# A nanobody against a VRR-NUC domain

The surface this nanobody covers combines a stretch of β-strand, parts of nearby helices and the C-terminal tail of its target, a VRR-NUC domain-containing protein from Pseudomonadota. Hydrophobic side chains lie here among charged ones and accessible backbone groups.

Target: MRESTIEDYLVKRVKEMGGEIRKVRWIGRNGAPDRLVMLPEWSCWVELKAPGEKAKPHQIREHERIRKAGLSVAVIDSLEGVDELLGVV

Starting nanobody: EVQLVESGGGLVQAGGSLRLSCVASGIDISGDVLAWYRQPPGNERDWVATIRGGRTKYADSVKGRFTVSRDNAKNTLYLQMNSLEPEDTATYYCWDINYTIWGQGTLVTVSS

Folding the sequences together gives this model.
């Protein structure tokens, strides 16, 4: 299963829930998570990976910086992970 | 090192109550999607409850009896279990969806 299949599923599920989702890239900086998910009362930065793949070291460092700023980050590598992340409406 | 450590399990009679705790170390779990699962003896792990932000969701079998909550200052997830039934006997695990990490589990035994 490709990373893009998991990402497309995340996008579909967020839209079905009435949420907003954006593909993100930092200008002049590496390591941005792939997507920002926005639901009522909750938002989360999401790094998508193919099954069994892990975030790269520079991505982990950026995730830590985002979390220190008080924001949520998840690394998701499966359709089940997408459902678990979004399962509370 | 990132760890989730459950505690508060034990032997309790039917109709009784227990509160489970899950303490995180090495990560800050505020903002994370957190869940409780349970594994009855000889069975698969079943979903119990999830908390995301201020929203909670429960398996039908525990609605009205169990309450999930978190204390961000203590970096701790809780499960308050009331009106316990023998069918609630299981090892209870906490799960951080954002980091994809399980705790070690705490055994709850409910006797009739």
């Amino acid at each position: 299963m490709r990373e893009s299949t998991i990402e497309d599923y995340l996008v579909k599920r967020v839209k079905e829930m009435g949420g907003e989702i954006r593909k993100v890239r930092w200008i002049g900086r590496n390591g941005a998570p792939d997507r920002l998910v926005m639901l009522p009362e909750w938002s989360c930065w999401v790094e998508l990976k193919a099954p069994g793949e892990k975030a790269k070291p520079h991505q982990i460092r950026e995730h830590e910086r985002i979390r220190k700023a008080g924001l949520s980050v998840a690394v998701i590598d499966s359709l089940e992970g997408v459902d678990e992340l979004l399962g509370v409406v | 090192e990132v760890q989730l450590v459950e505690s508060g399990g034990g032997l309790v009679q039917a109709g009784g109550s227990l509160r489970l705790s899950c303490v995180a170390s090495g990560i800050d779990i505020s903002g994370d999607v957190l869940a409780w699962y349970r594994q009855p003896p000889g069975n698969e792990r079943d979903w119990v409850a999830t908390i995301r932000g201020g929203r909670t969701k429960y398996a039908d079998s525990v609605k009205g009896r169990f309450t999930v909550s978190r204390d961000n200052a203590k970096n701790t997830l809780y499960l308050q279990m009331n009106s316990l039934e023998p069918e609630d006997t299981a090892t209870y695990y906490c799960w951080d969806i954002n980091y994809t990490i399980w705790g070690q589990g705490t055994l709850v035994t409910v006797s009739s």

Binding has not been measured, and every structure and effect described here is a computational prediction. Residues are numbered sequentially along each chain, not by an antibody scheme. Each step makes one or more substitutions in the parent sequence, the best design up to that point, and is compared with it.

## CDR3 and the target's acidic residues

Step 1 makes W95N in CDR3, which is predicted to be harmless, with no real change. The tryptophan hydrogen-bonds to target E84, while the shorter asparagine hardly reaches it. That bond seems dispensable, perhaps because the binder's framework residue Y37 also bonds to E84. With nothing to gain, the parent sequence keeps W95.

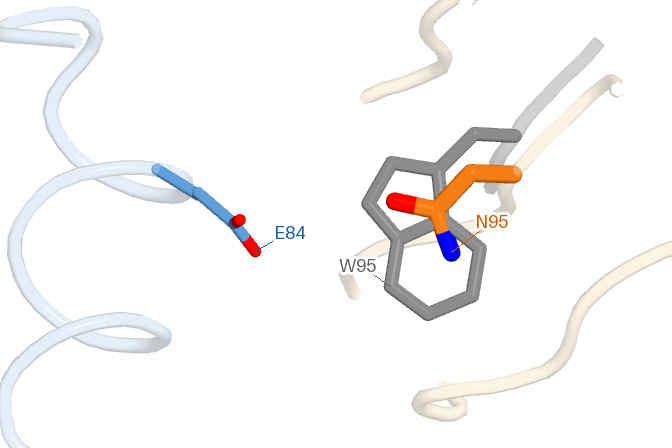
W95N beside target E84, with the old side chain in gray, the new one in orange and target residues in blue. These views use one predicted model apiece and draw its polar contacts as dashes; the description keeps to bonds found in a majority of the models.

In step 2, T100K in CDR3 is predicted to be helpful. Threonine only grazes target V75, but lysine is long and positive and forms a salt bridge with target D77. The new charge pair appears to outweigh the hydrogen bonds lost from binder D28 to target R67 and from binder N98 to target S72. K100 joins the parent sequence.

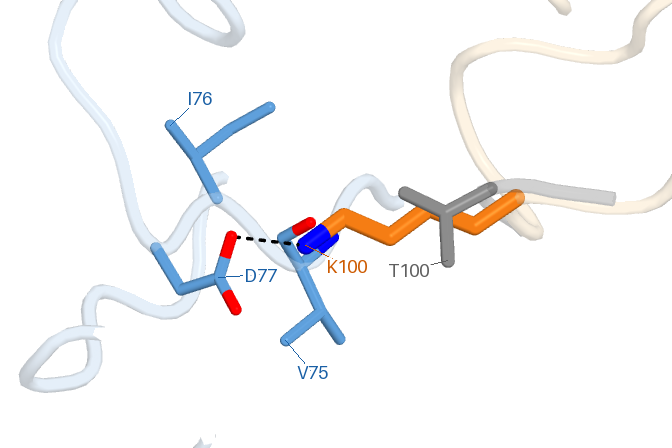
T100K with target V75, I76 and D77.

Step 3 reverses that charge with K100D, and the prediction is very harmful. Aspartate finds no stable partner and probably repels target D77. The salt bridge between binder D32 and target R67 also disappears. K100 stays.

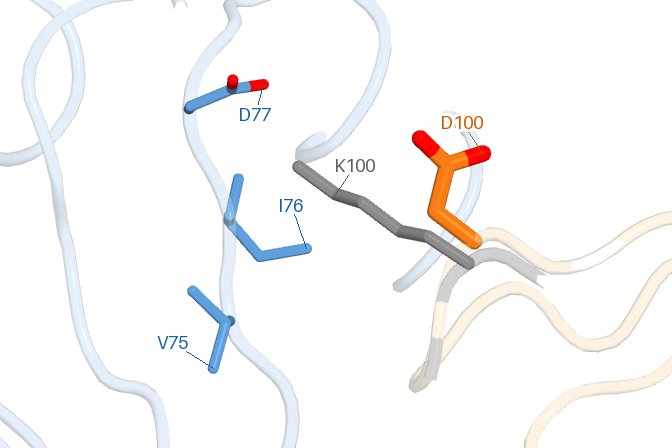
K100D with target V75, I76 and D77.

## CDR2 and CDR1 around target W42 and R67

R52K, in CDR2, is predicted to be harmful in step 4. Arginine rests against target W42 and V88 and hydrogen-bonds to the backbone of L86 and V88. Lysine still touches W42, but its bonds go to the target backbone at L85 and L86. Since the charge is unchanged, arginine's reach and flat guanidinium group probably matter. R52 is retained.

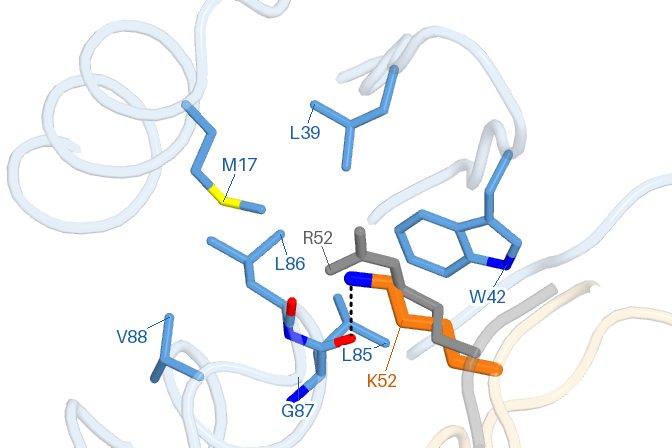
R52K among target W42, L85, L86, G87 and V88.

Step 5 introduces D32T in CDR1, predicted to be strongly harmful. Aspartate forms a salt bridge with the helical target residue R67, whereas neutral threonine merely brushes target S72. No other contact changes, which points to the lost salt bridge as the cause. The parent sequence keeps D32.

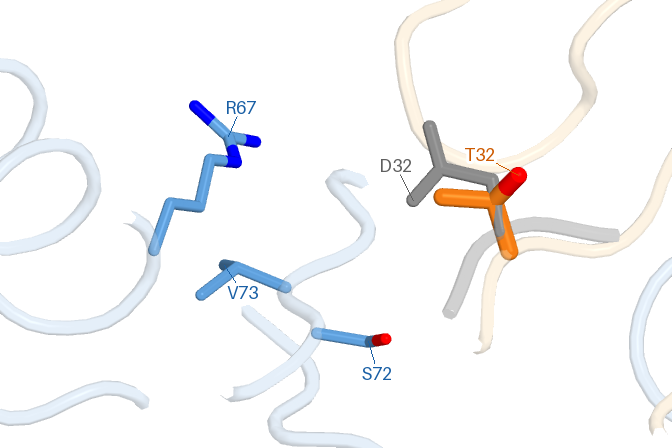
D32T near target R67, S72 and V73.

## Along the target's strands

Step 6 combines G31N in CDR1 with N98F in CDR3, and the pair is predicted to be harmful. N31 keeps glycine's backbone bonds to target W42 and S72 and adds bonds to S43 and S72. F98 spreads over a largely hydrophobic patch including target W42, C44 and L85, but lacks asparagine's bond to the V73 backbone.

Meanwhile, binder D32 and K100 lose their salt bridges, and binder Y99 loses its bond to target R67. Local gains may come at the expense of the wider fit, though neither substitution can be blamed alone. Both are discarded.

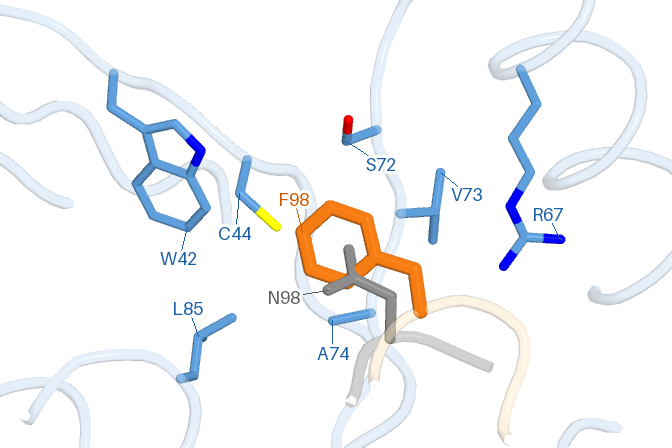
N98F against target W42, C44, S72, V73, A74 and L85.

G54R in CDR2 and Y99M in CDR3, made together in step 7, are predicted to be helpful. Glycine has no lasting target contact, while arginine reaches a salt bridge with target E41. Methionine lies against target R67 as tyrosine does, though without the hydrogen bond, and the backbone bond between binder D28 and R67 returns. The new salt bridge is a plausible contributor, but the credit cannot be divided. Both substitutions enter the parent sequence.

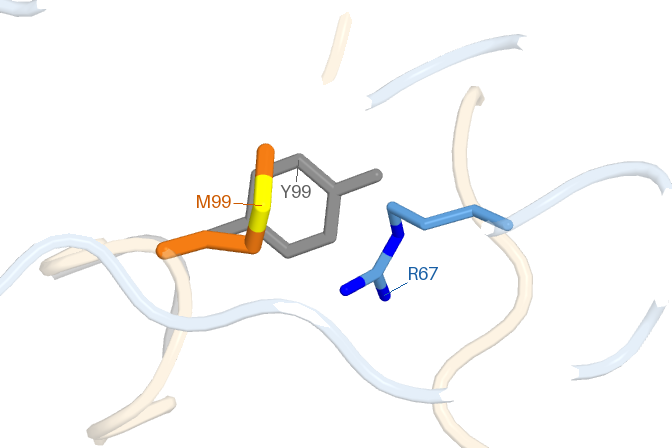
Y99M beside target R67.

## CDR2 and the target's C-terminal tail

Step 8 removes a CDR2 side chain with K57G and is predicted to be harmless, leaving the design about level. Lysine only skims target G87 and V88, and glycine skims V88, so there seems little to lose. Elsewhere, some contacts with the tail fade while hydrogen bonds to target S72 appear. K57 remains in the parent sequence.

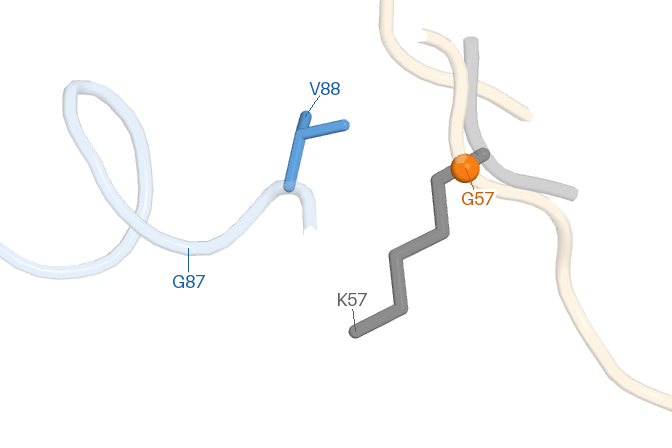
K57G near target G87 and V88.

The prediction for step 9, T50W in CDR2, is helpful. Threonine touches target V88; the much larger tryptophan lies against target G87 and hydrogen-bonds to the backbone of E84. Glycine leaves its backbone exposed, which may suit a flat ring that also carries a hydrogen-bond donor.

The contacts around it shift: binder W47, in the framework, now meets target V89, and binder R52 lets go of V88. Binder N98 also regains its bond to target S72. W50 is carried forward.

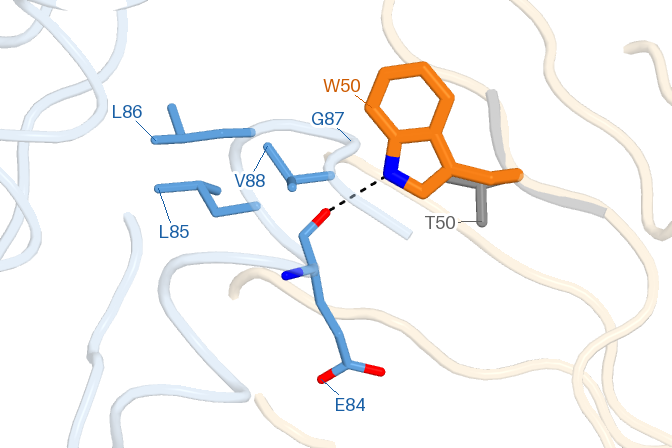
T50W with target E84, L85, L86, G87 and V88.

## From target D77 to R67 and W42

Step 10 tries K100R in CDR3, predicted to be harmless but no real advance. Arginine preserves the salt bridge with target D77, adds some packing and bonds to the target backbone at E53 and V75. These extras bring no clear benefit, suggesting that a long, positive side chain is the main requirement. The parent sequence keeps lysine.

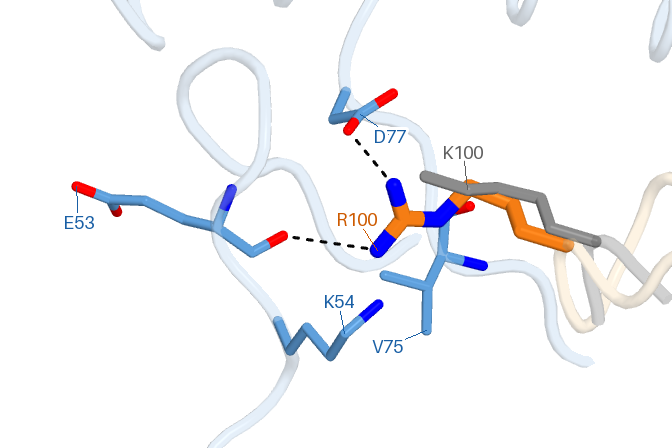
K100R with target E53, K54, V75 and D77.

In step 11, the CDR3 substitution N98L is predicted to be harmful. Asparagine hydrogen-bonds to target S72 and the V73 backbone, and its own backbone pairs with V75. Leucine is similar in size and still lies against target V73 and A74, but makes none of these bonds. Binder D28 and D32 also lose their hold on target R67. Polar contacts at position 98 may help position the loops, and N98 stays.

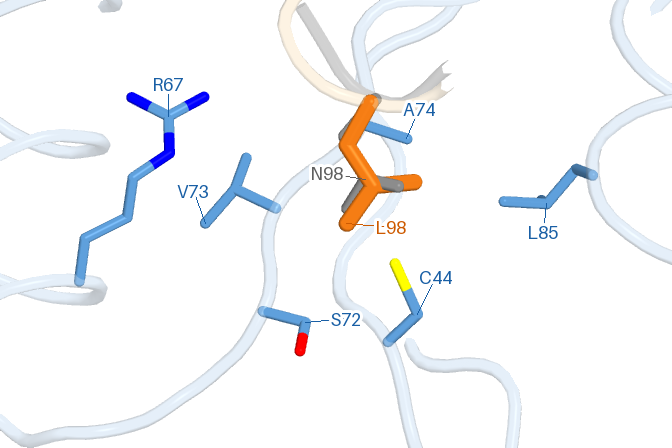
N98L with target C44, R67, S72, V73 and A74.

D32E in CDR1 comes out as harmful in the prediction for step 12. Glutamate keeps the negative charge yet fails to form the salt bridge with target R67, making only faint contact with S72. Read alongside D32T, this suggests that the position needs both the charge and the length of aspartate. D32 is kept.

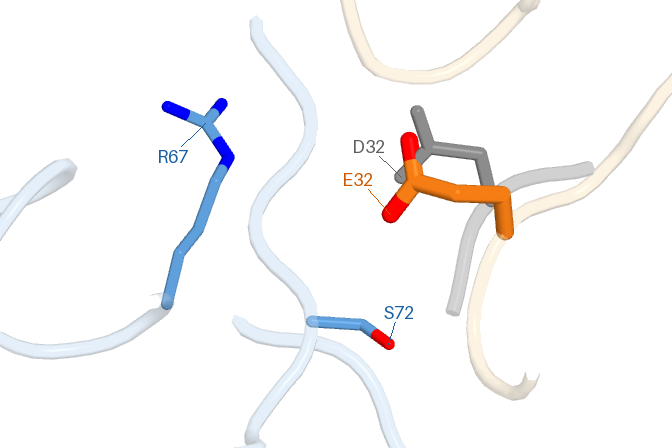
D32E near target R67 and S72.

Step 13 pairs I27H in CDR1 with R52V in CDR2, a combination predicted to be very harmful. Isoleucine rests on target R67, which histidine scarcely touches. Valine retains contact with target W42 but has no side-chain donor to replace arginine's bond to the L86 backbone. Either loss could contribute, and neither substitution is adopted.

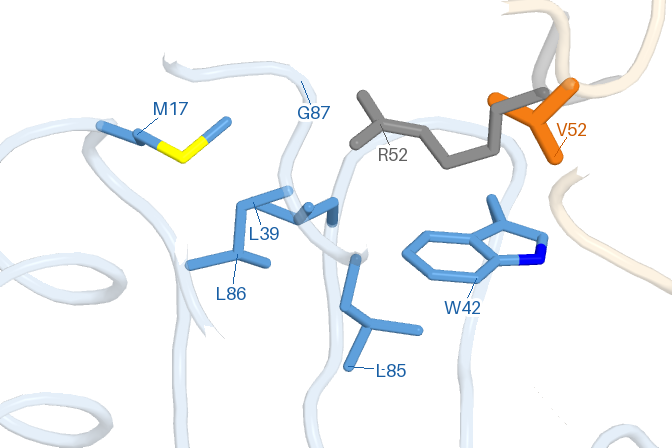
R52V with target L39, W42, L85 and L86.

Together, R54N in CDR2 and N98R in CDR3 are predicted to be severely harmful in step 14. The variant has no reliable predicted binding position, so its contacts cannot explain the result. The substitutions remove the charge that pairs with target E41 and put a long, positive side chain where asparagine bonds to the target strand. Their separate effects are unknown, and the parent sequence stands.

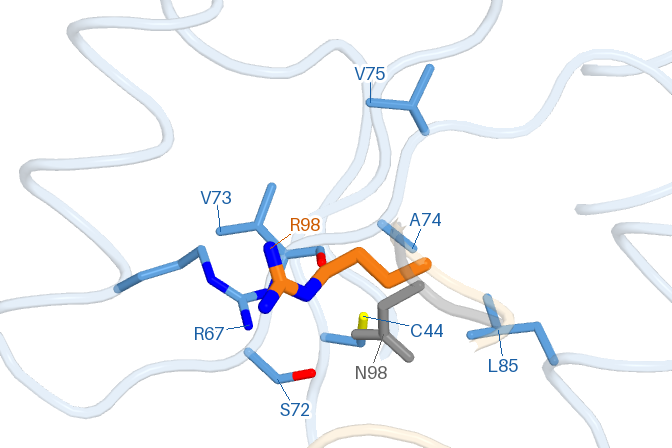
N98R laid onto the parent sequence's pose, with target C44, R67, S72, V73, A74 and V75.

Step 15, N98Y in CDR3, is predicted to be highly harmful. Tyrosine hydrogen-bonds to target H63 and lies against H63, R67, V73 and V75, giving up asparagine's bonds along the strand. Binder M99 loses contact with target R67, binder K100 its salt bridge and binder W50 its backbone bond to target E84. The ring probably disturbs its neighbors, and every replacement tried at 98 is larger or less polar than asparagine. N98 is retained.

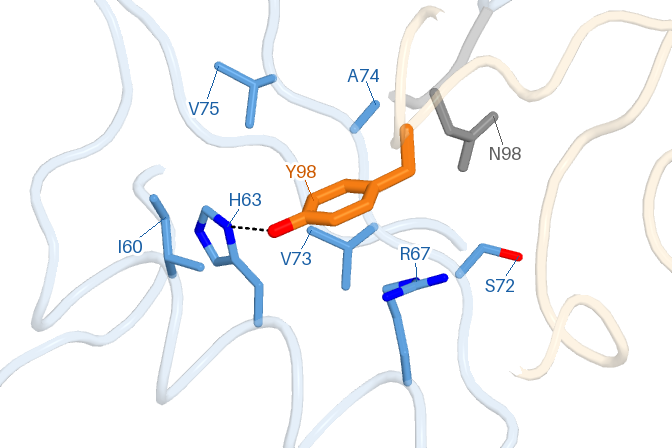
N98Y with target H63, R67, S72, V73 and V75.

For step 16, R52S in CDR2, the predicted effect is very harmful. Serine hydrogen-bonds to target W42 but gives up arginine's packing there and its bond to the L86 backbone. Binder Y37 and W95 also lose their bonds to target E84. Reach seems important here, since long, positive lysine fares less badly than serine. R52 stays.

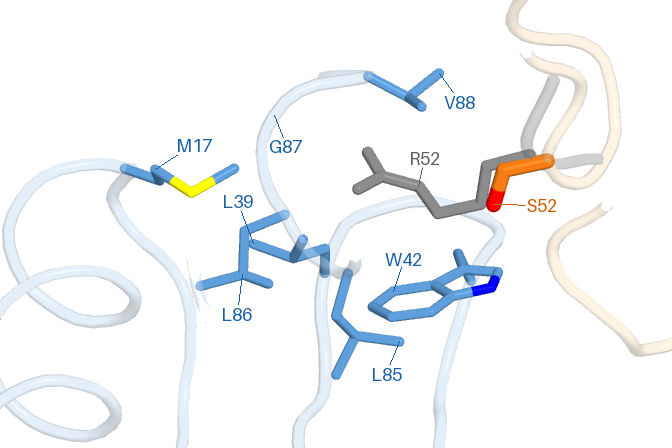
R52S with target L39, W42, L85 and L86.

## The whole interface

The best design carries T50W, G54R, Y99M and T100K. It is predicted to be far better than the starting nanobody, and its interface is modelled with confidence.

Final nanobody: EVQLVESGGGLVQAGGSLRLSCVASGIDISGDVLAWYRQPPGNERDWVAWIRGRRTKYADSVKGRFTVSRDNAKNTLYLQMNSLEPEDTATYYCWDINMKIWGQGTLVTVSS

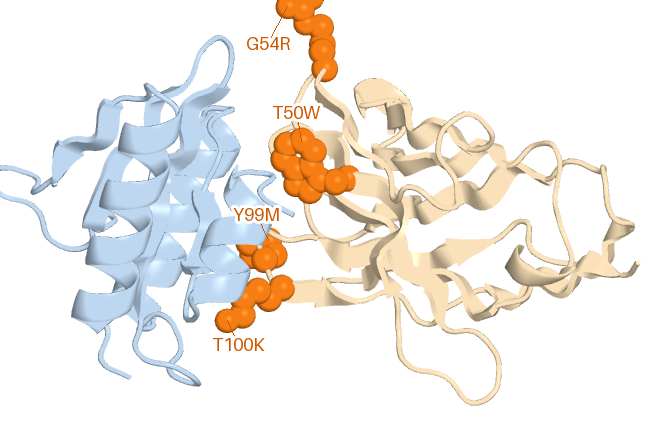
The final complex, with the target in pale blue, the binder in pale orange and side chains that differ from the start as orange spheres.

The predictions favor a binder that answers this target's charges: aspartate at 32 for target R67, and lysine or arginine at 100 for target D77. Arginine at 54 pairs with target E41, although its benefit is seen only together with M99.

They also favor side chains that combine packing with hydrogen bonds to the target backbone. These are asparagine at 98 along target S72 to V75, arginine at 52 between target W42 and L86, and tryptophan at 50 over target E84 and G87. Binder positions 95 and 57 tolerate the smaller residues tried, at least before W50 is introduced.

The choices to avoid are a negative charge at binder position 100, shorter side chains at 52, and bulky or purely hydrophobic ones at 98. Even the conservative swaps D32E and R52K are disfavored, so a matching charge appears to need a matching shape.